# Redesigning a nanobody against a Rhizoctonia solani DRBM protein

Our target is a DRBM domain-containing protein from Rhizoctonia solani: MARRYTLFVGTRDDYNDYNWLEAIETWAQRSRHKLEWMVDKSEDKYTARISIDGNLVSHVIGTGNNLRSARIKLIQELDRSEPAILTI

Our starting binder is this nanobody, numbered sequentially along the chain: QVQLVETGGGLVQAGGSLRLSCAASGSTSNILAMGWFRQAPGKEREFVATITTGGGRTYYADSVKGRFTISRDNGKNMVYLQMHSLKPEDTAIYYCAAEAWDPSNPSRLVNYWGQGTQVTVSS

Predicted complex (target, then binder):
Amino acid sequence: MARRYTLFVGTRDDYNDYNWLEAIETWAQRSRHKLEWMVDKSEDKYTARISIDGNLVSHVIGTGNNLRSARIKLIQELDRSEPAILTI
Amino acid sequence: QVQLVETGGGLVQAGGSLRLSCAASGSTSNILAMGWFRQAPGKEREFVATITTGGGRTYYADSVKGRFTISRDNGKNMVYLQMHSLKPEDTAIYYCAAEAWDPSNPSRLVNYWGQGTQVTVSS
Repeated sequence: MARRYTLFVGTRDDYNDYNWLEAIETWAQRSRHKLEWMVDKSEDKYTARISIDGNLVSHVIGTGNNLRSARIKLIQELDRSEPAILTI
Repeated sequence: QVQLVETGGGLVQAGGSLRLSCAASGSTSNILAMGWFRQAPGKEREFVATITTGGGRTYYADSVKGRFTISRDNGKNMVYLQMHSLKPEDTAIYYCAAEAWDPSNPSRLVNYWGQGTQVTVSS
């Protein structure tokens, strides 16, 4: 059985400045997963979703005021998802 | 192997209500979430709503928030989309979707899709 992979490493002070994009890319490389990003803009809001190995993860989304913040929020939601989506 | 069957589509006047149902059958124990997507003519398929099998957490597209409600039954194999205050812009084919672990490769996700049900909202 696959087990949870946790992206965040650090103290509470590190969380907001953590390189979330690098962390998920590292996970994908180590676990041989292929990531595809989808970001939509509606009015002043960006909504990010992700496909892993061609399969959309529709129940986890990220929103933000720009492309980068929406993607970061999505990654944070993936990292704490239950059941775990990021595994090894 | 999961099969999804949508029902409940039809023609409705603007401001009206409609309830879509999705029945899942087959290897349903691996399902993590079920939800709805829609596709209007000439547009890409877009996310509408999803509900997780654990905890029953829901997520909605901004365009439907406050008007649509996703729910599931106690048996966990039926998912519903209750639609209120329908607008002509809601006209689309609505697809049920399931996200599941691949039973042949449990570290991998797989999506399943229904054939879709037409919702038409007249002005």

Every structure and every effect on binding described here comes from computation, with no experiment behind it.

## Thr50Val

We begin in the binder's CDR2 with Thr50Val, which scores above the starting design. The threonine rests against Ser58 and His59 in a target loop, while valine keeps only the His59 contact. Farther away, binder Arg108 gains a hydrogen bond to the backbone of target Ser31.

Valine has nearly the shape of threonine, with a methyl in place of the hydroxyl, so this spot may prefer a small nonpolar group. The mutant becomes our running best.

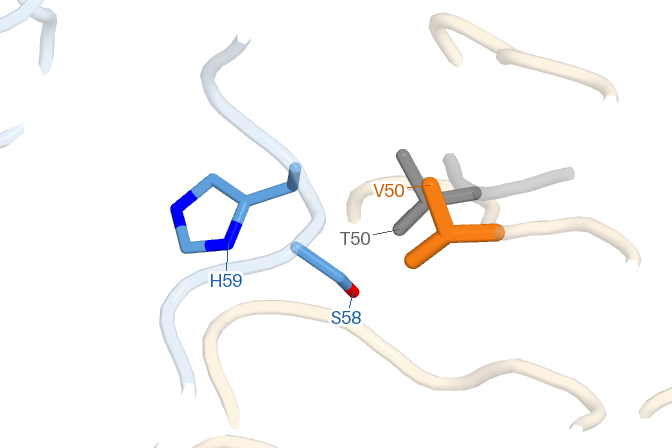
Thr50Val beside target Ser58 and His59, with the old side chain gray, the new one orange and target residues blue. In every panel, a dashed line is a polar contact in that particular model; a bond that most other predictions lack is treated as absent in the text.

## Ser107Gln

In CDR3, Ser107Gln scores far below the running best. The serine only grazes target Ala2, His33 and Thr87, yet with glutamine the nanobody cannot be placed reliably on the target. Such light contacts do not explain so large a drop. We keep the serine.

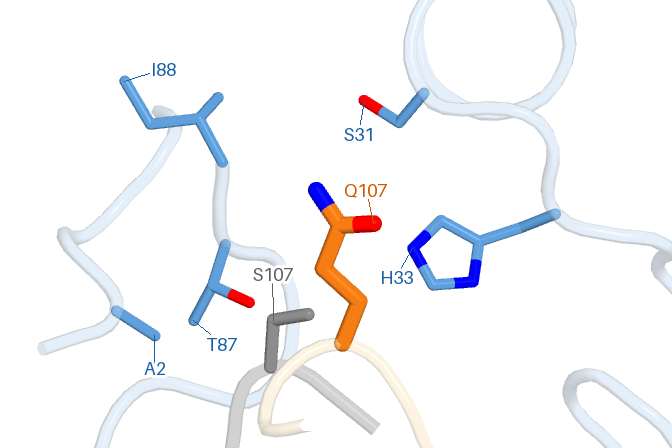
Ser107Gln with target Ala2, Ser31, His33, Thr87 and Ile88.

## Val50Leu

Back in CDR2, Val50Leu is expected to reduce affinity sharply. Valine sits against target His59, whereas the leucine mutant has no dependable binding arrangement. Both side chains are nonpolar, so the likely trouble is leucine's extra carbon and different branching. Val50 stays.

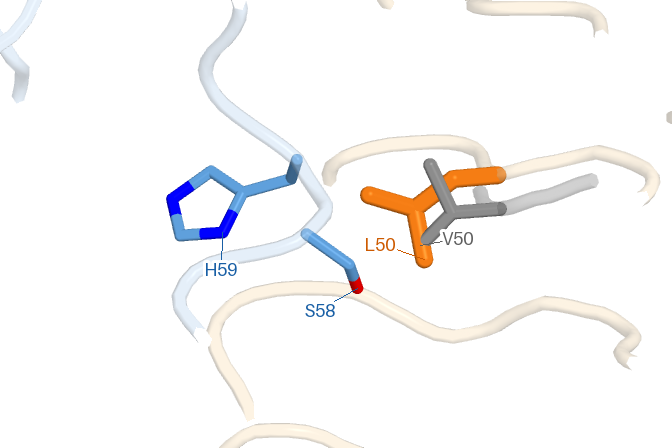
Val50Leu next to target Ser58 and His59.

## Leu109Thr+Asn111Phe

This pair of CDR3 replacements, Leu109Thr+Asn111Phe, underperforms badly in silico. In the running best, binder Leu109 lies against target Ile52, and both binder residues use their backbones to hydrogen-bond with target Asn55. Binder Asn111 also bonds to the backbone of target Leu56.

The mutant yields no trustworthy model of the complex. Threonine offers less nonpolar surface, and a phenyl ring cannot hydrogen-bond as an amide does, so either could be responsible. We keep neither.

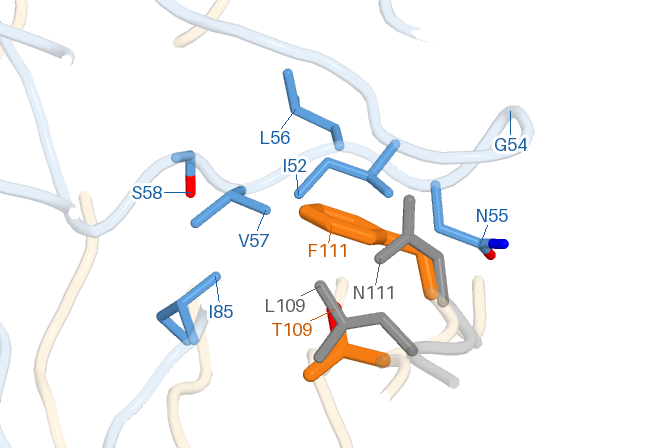
Leu109Thr+Asn111Phe with target Ile52, Gly54 through Ser58, and Ile85.

## Glu99Leu

Glu99Leu, also in CDR3, scores about level with the running best. The glutamate touches target Val57 and Ser58 and hydrogen-bonds to Ser58 and His59. Leucine retains only the Val57 contact, and binder Arg108 loses its bond to target Ser31.

Why might losing hydrogen bonds cost so little? Taking a carboxylate out of water is expensive, and these bonds may only just repay that price. With nothing gained, we stay with Glu99.

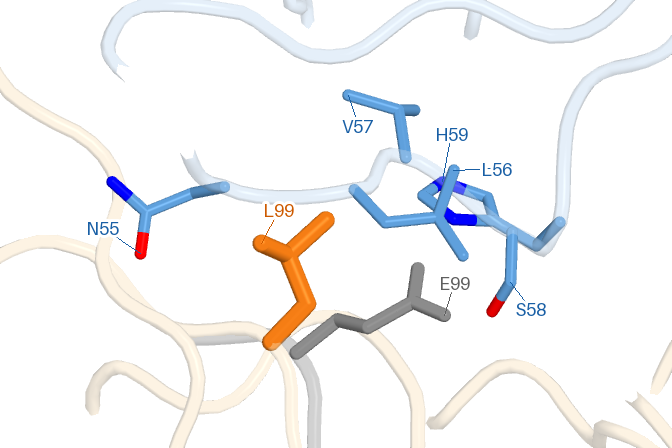
Glu99Leu alongside target Asn55 through His59.

## Val50Tyr

With Val50Tyr, the design scores far below the running best. Valine's contact with target His59 gives way to a complex whose geometry is uncertain. Taken with the leucine result, this suggests that there is little spare room at binder position 50, so valine remains.

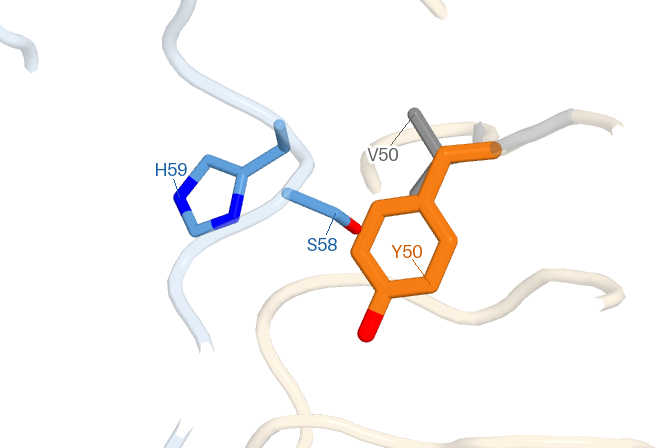
Val50Tyr with target Ser58 and His59.

## Arg108Pro

Now consider Arg108Pro in CDR3, which leaves predicted affinity essentially unchanged. The arginine forms a salt bridge with target Asp53, leans on and hydrogen-bonds to His33, and bonds to the backbones of Ser31 and Arg32. Proline gives all that up and merely brushes target Ala2 and Thr87.

Other contacts shift too. Binder Asp62 gains a hydrogen bond to target Ser42, binder Trp101 meets target Pro83, and binder Pro103 pairs backbone to backbone with target Ala2, while binder Tyr59 leaves target His59. Proline may reshape the loop in a way that offsets the losses. We retain Arg108.

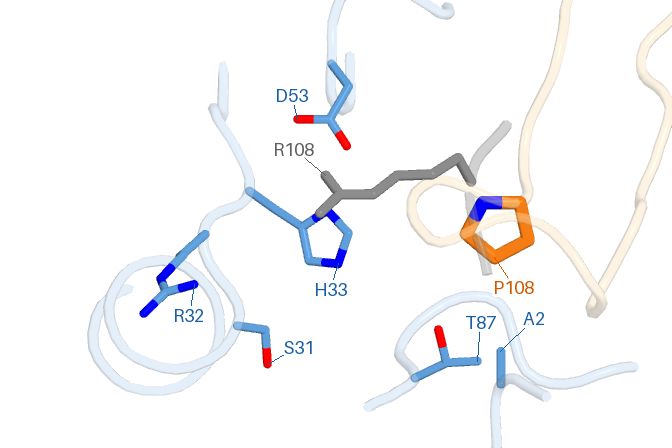
Arg108Pro with target Ala2, Ser31, Arg32, His33, Asp53 and Thr87.

## Arg108Lys

At the same position, Arg108Lys underperforms by a wide margin in silico. Where arginine ties together target Ser31, Arg32, His33 and Asp53, lysine leaves us without a credible placement of the binder.

Positive charge alone is apparently insufficient. Lysine lacks arginine's flat, multi-donor guanidinium group, and it presumably cannot compensate by constraining the loop as proline might. Arginine stays.

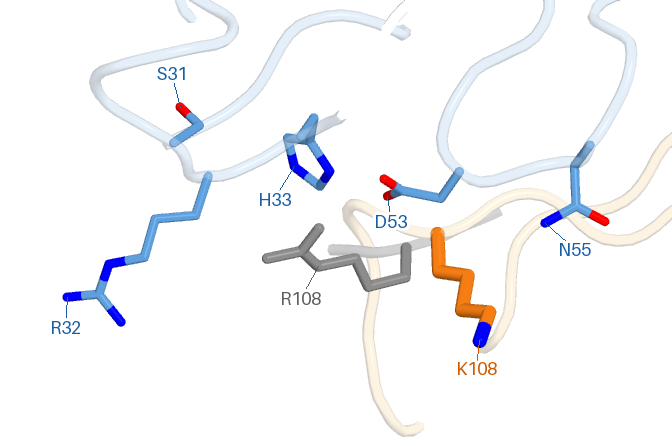
Arg108Lys with target Ser31, Arg32, His33, Asp53 and Asn55.

## Tyr59His

In the binder's CDR2, Tyr59His is expected to enhance affinity. The tyrosine lies against target His59 and Ile61. The new histidine preserves both contacts and adds a hydrogen bond to the backbone of target His59. Binder Glu99 now bonds to that backbone too, and binder Asp62 to target Ser42.

The smaller ring plausibly brings a nitrogen within reach of the target's main chain while still covering the loop. Our running best now carries Thr50Val+Tyr59His.

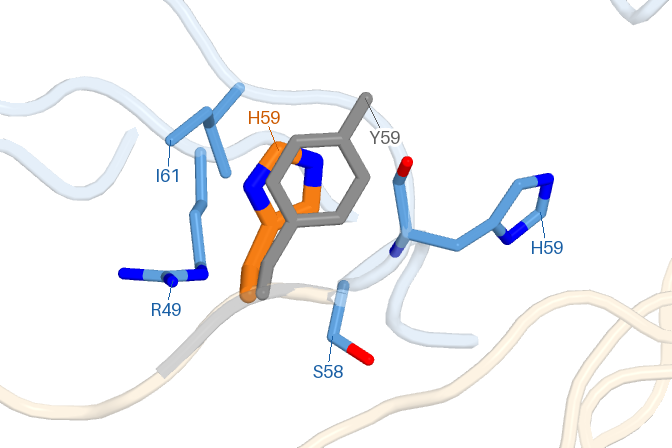
Binder Tyr59His with target Arg49, Ser58, His59 and Ile61.

## Arg108Leu+Val110Glu

The CDR3 mutant Arg108Leu+Val110Glu scores far below this new running best. Beforehand, binder Arg108 engages target Ser31 through His33 and Asp53, while binder Val110 just skims target Asn55. Afterward, no reliable bound structure emerges.

Leucine cannot make arginine's polar bonds, and the pair makes the loop more negative near target Asp53. We cannot separate the two replacements, and both are dropped.

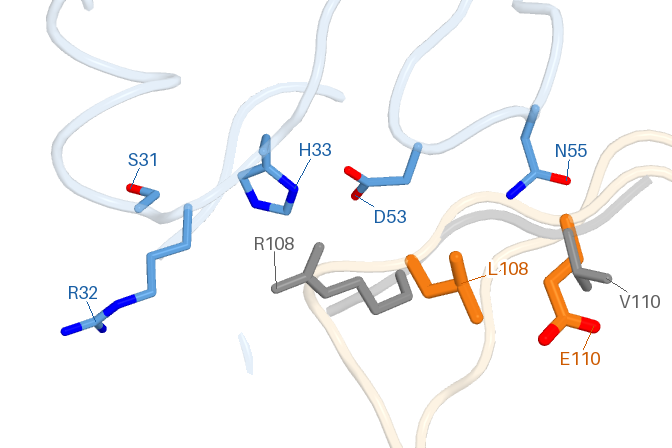
Arg108Leu+Val110Glu with target Ser31, Arg32, His33, Asp53 and Asn55.

## Thr52Leu

Thr52Leu, in CDR2, is expected to reduce affinity greatly. Old and new side chains both touch target His59, and the only lost contact is the hydrogen bond from binder Asp62 to target Ser42. That hardly accounts for the size of the effect, although leucine's bulk may fit poorly against the target loop. We keep Thr52.

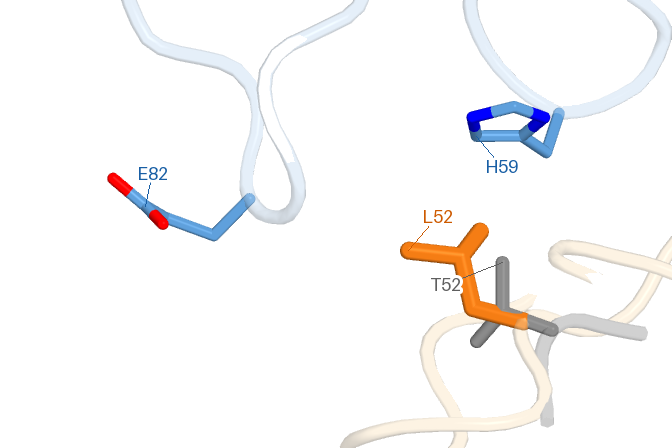
Thr52Leu with target His59 and Glu82.

## Arg57Asn+Arg108Ser

Changing CDR2 and CDR3 together, Arg57Asn+Arg108Ser heavily underperforms the running best in silico. Binder Arg57 hydrogen-bonds to the backbone of target His59, but asparagine finds no lasting partner. Serine at binder position 108 loses the salt bridge to target Asp53 and the surrounding hydrogen bonds, and scarcely reaches target His33.

Both new side chains seem too short to do the arginines' work, though we cannot say which loss matters more. Both arginines remain.

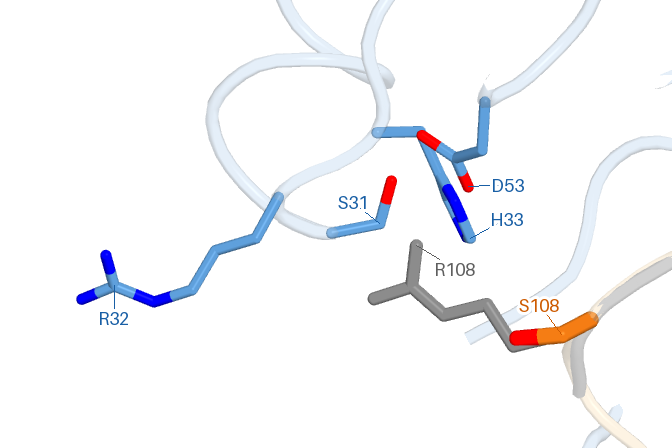
Arg108Ser with target Ser31, Arg32, His33 and Asp53.

## Ser107Asn

Ser107Asn scores on a par with the running best. Like serine, asparagine makes only glancing contact with target Ala2, His33 and Thr87, and it also grazes Ile88. Binder Trp101 picks up a contact with target Thr87.

Asparagine is one methylene shorter than glutamine, which may be why this edge of the interface accepts one amide and not the other. The running best is unchanged.

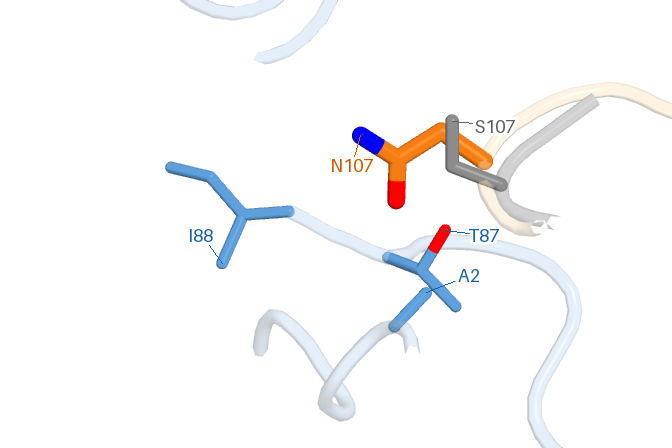
Ser107Asn near target Ala2, Thr87 and Ile88.

## Val50Leu+Arg57Gln

For Val50Leu+Arg57Gln, both in CDR2, we expect much reduced affinity. The original residues both engage target His59, valine by packing and arginine by a hydrogen bond to its backbone. The mutant has no convincing docked arrangement.

Val50Leu was already very damaging alone, so it may be enough to explain this result, and the effect of Arg57Gln is unresolved. Neither goes forward.

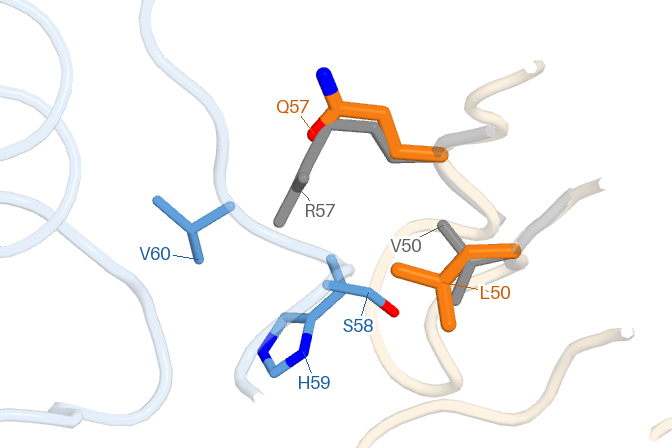
Val50Leu+Arg57Gln with target Ser58, His59 and Val60.

## Leu32Asp

Over in CDR1, Leu32Asp scores far below the running best. Leucine nestles against target His59 and Pro83, while aspartate holds no stable contact with the target. Those two rings offer surface suited to a hydrocarbon, and a short, charged side chain probably prefers water. Leu32 stays.

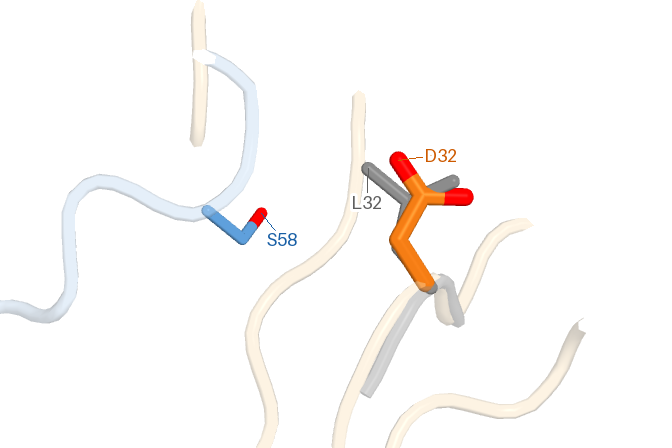
Leu32Asp with target Ser58.

## Gly54Arg+Ser107Asn

Spanning CDR2 and CDR3, Gly54Arg+Ser107Asn outperforms the running best in silico. Binder Gly54 has no persistent target contact, whereas arginine just reaches target Glu82 and Pro83. Binder Asn107 again brushes target Ala2, His33, Thr87 and Ile88.

Since Ser107Asn alone made little difference, the gain seems to need Gly54Arg, by itself or in combination. Attraction to the negative charge of target Glu82 is plausible, but contacts this faint do not settle the matter. We keep both replacements.

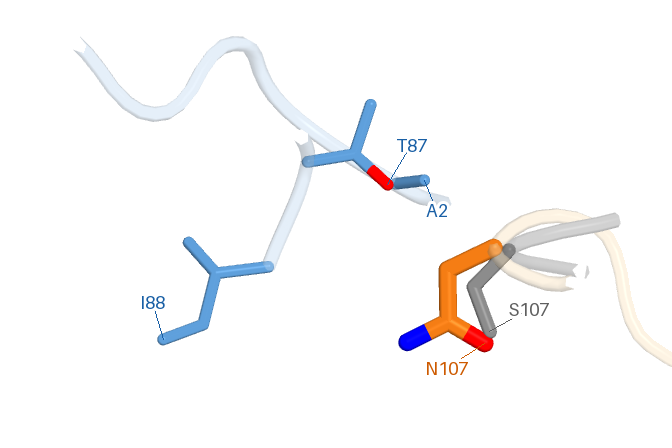
Ser107Asn with target Ala2, Thr87 and Ile88.

## Thr50Val+Gly54Arg+Tyr59His+Ser107Asn

The best design overall combines these four replacements. It scores far above the starting nanobody, and its interface is predicted with confidence.

Here is its sequence: QVQLVETGGGLVQAGGSLRLSCAASGSTSNILAMGWFRQAPGKEREFVAVITTRGGRTHYADSVKGRFTISRDNGKNMVYLQMHSLKPEDTAIYYCAAEAWDPSNPNRLVNYWGQGTQVTVSS

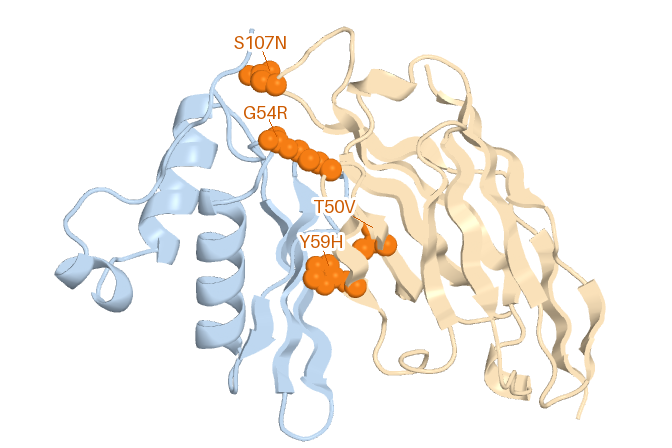
The whole final complex, with the target pale blue, the binder pale orange and side chains that differ from the start as orange spheres.

So what does this target want from a binder? The predictions favor a close fit around target His59, supplied by binder Leu32, Ala33, Val50, Thr52 and His59. That means a nonpolar side chain at binder position 32, small branched ones at 50 and 52, and a ring at 59 that can hydrogen-bond to the target backbone. Arginine at binder position 54, near target Glu82, is favored at least alongside Asn107.

In the binder's CDR3, the predictions favor keeping Leu109 and Asn111 together along target Ile52, Asn55 and Leu56, and Arg108 against target His33 and Asp53. Proline is tolerated at binder position 108, as is leucine in place of Glu99. Binder Phe37, Phe47 and Trp101 add packing, and binder Asp62 forms a salt bridge with target Lys45, but none of these was varied.

The replacements to avoid, on these predictions, are larger side chains at binder positions 50 and 52, aspartate at 32, glutamine at 107, lysine at 108, and shortening the arginines at 57 and 108 together.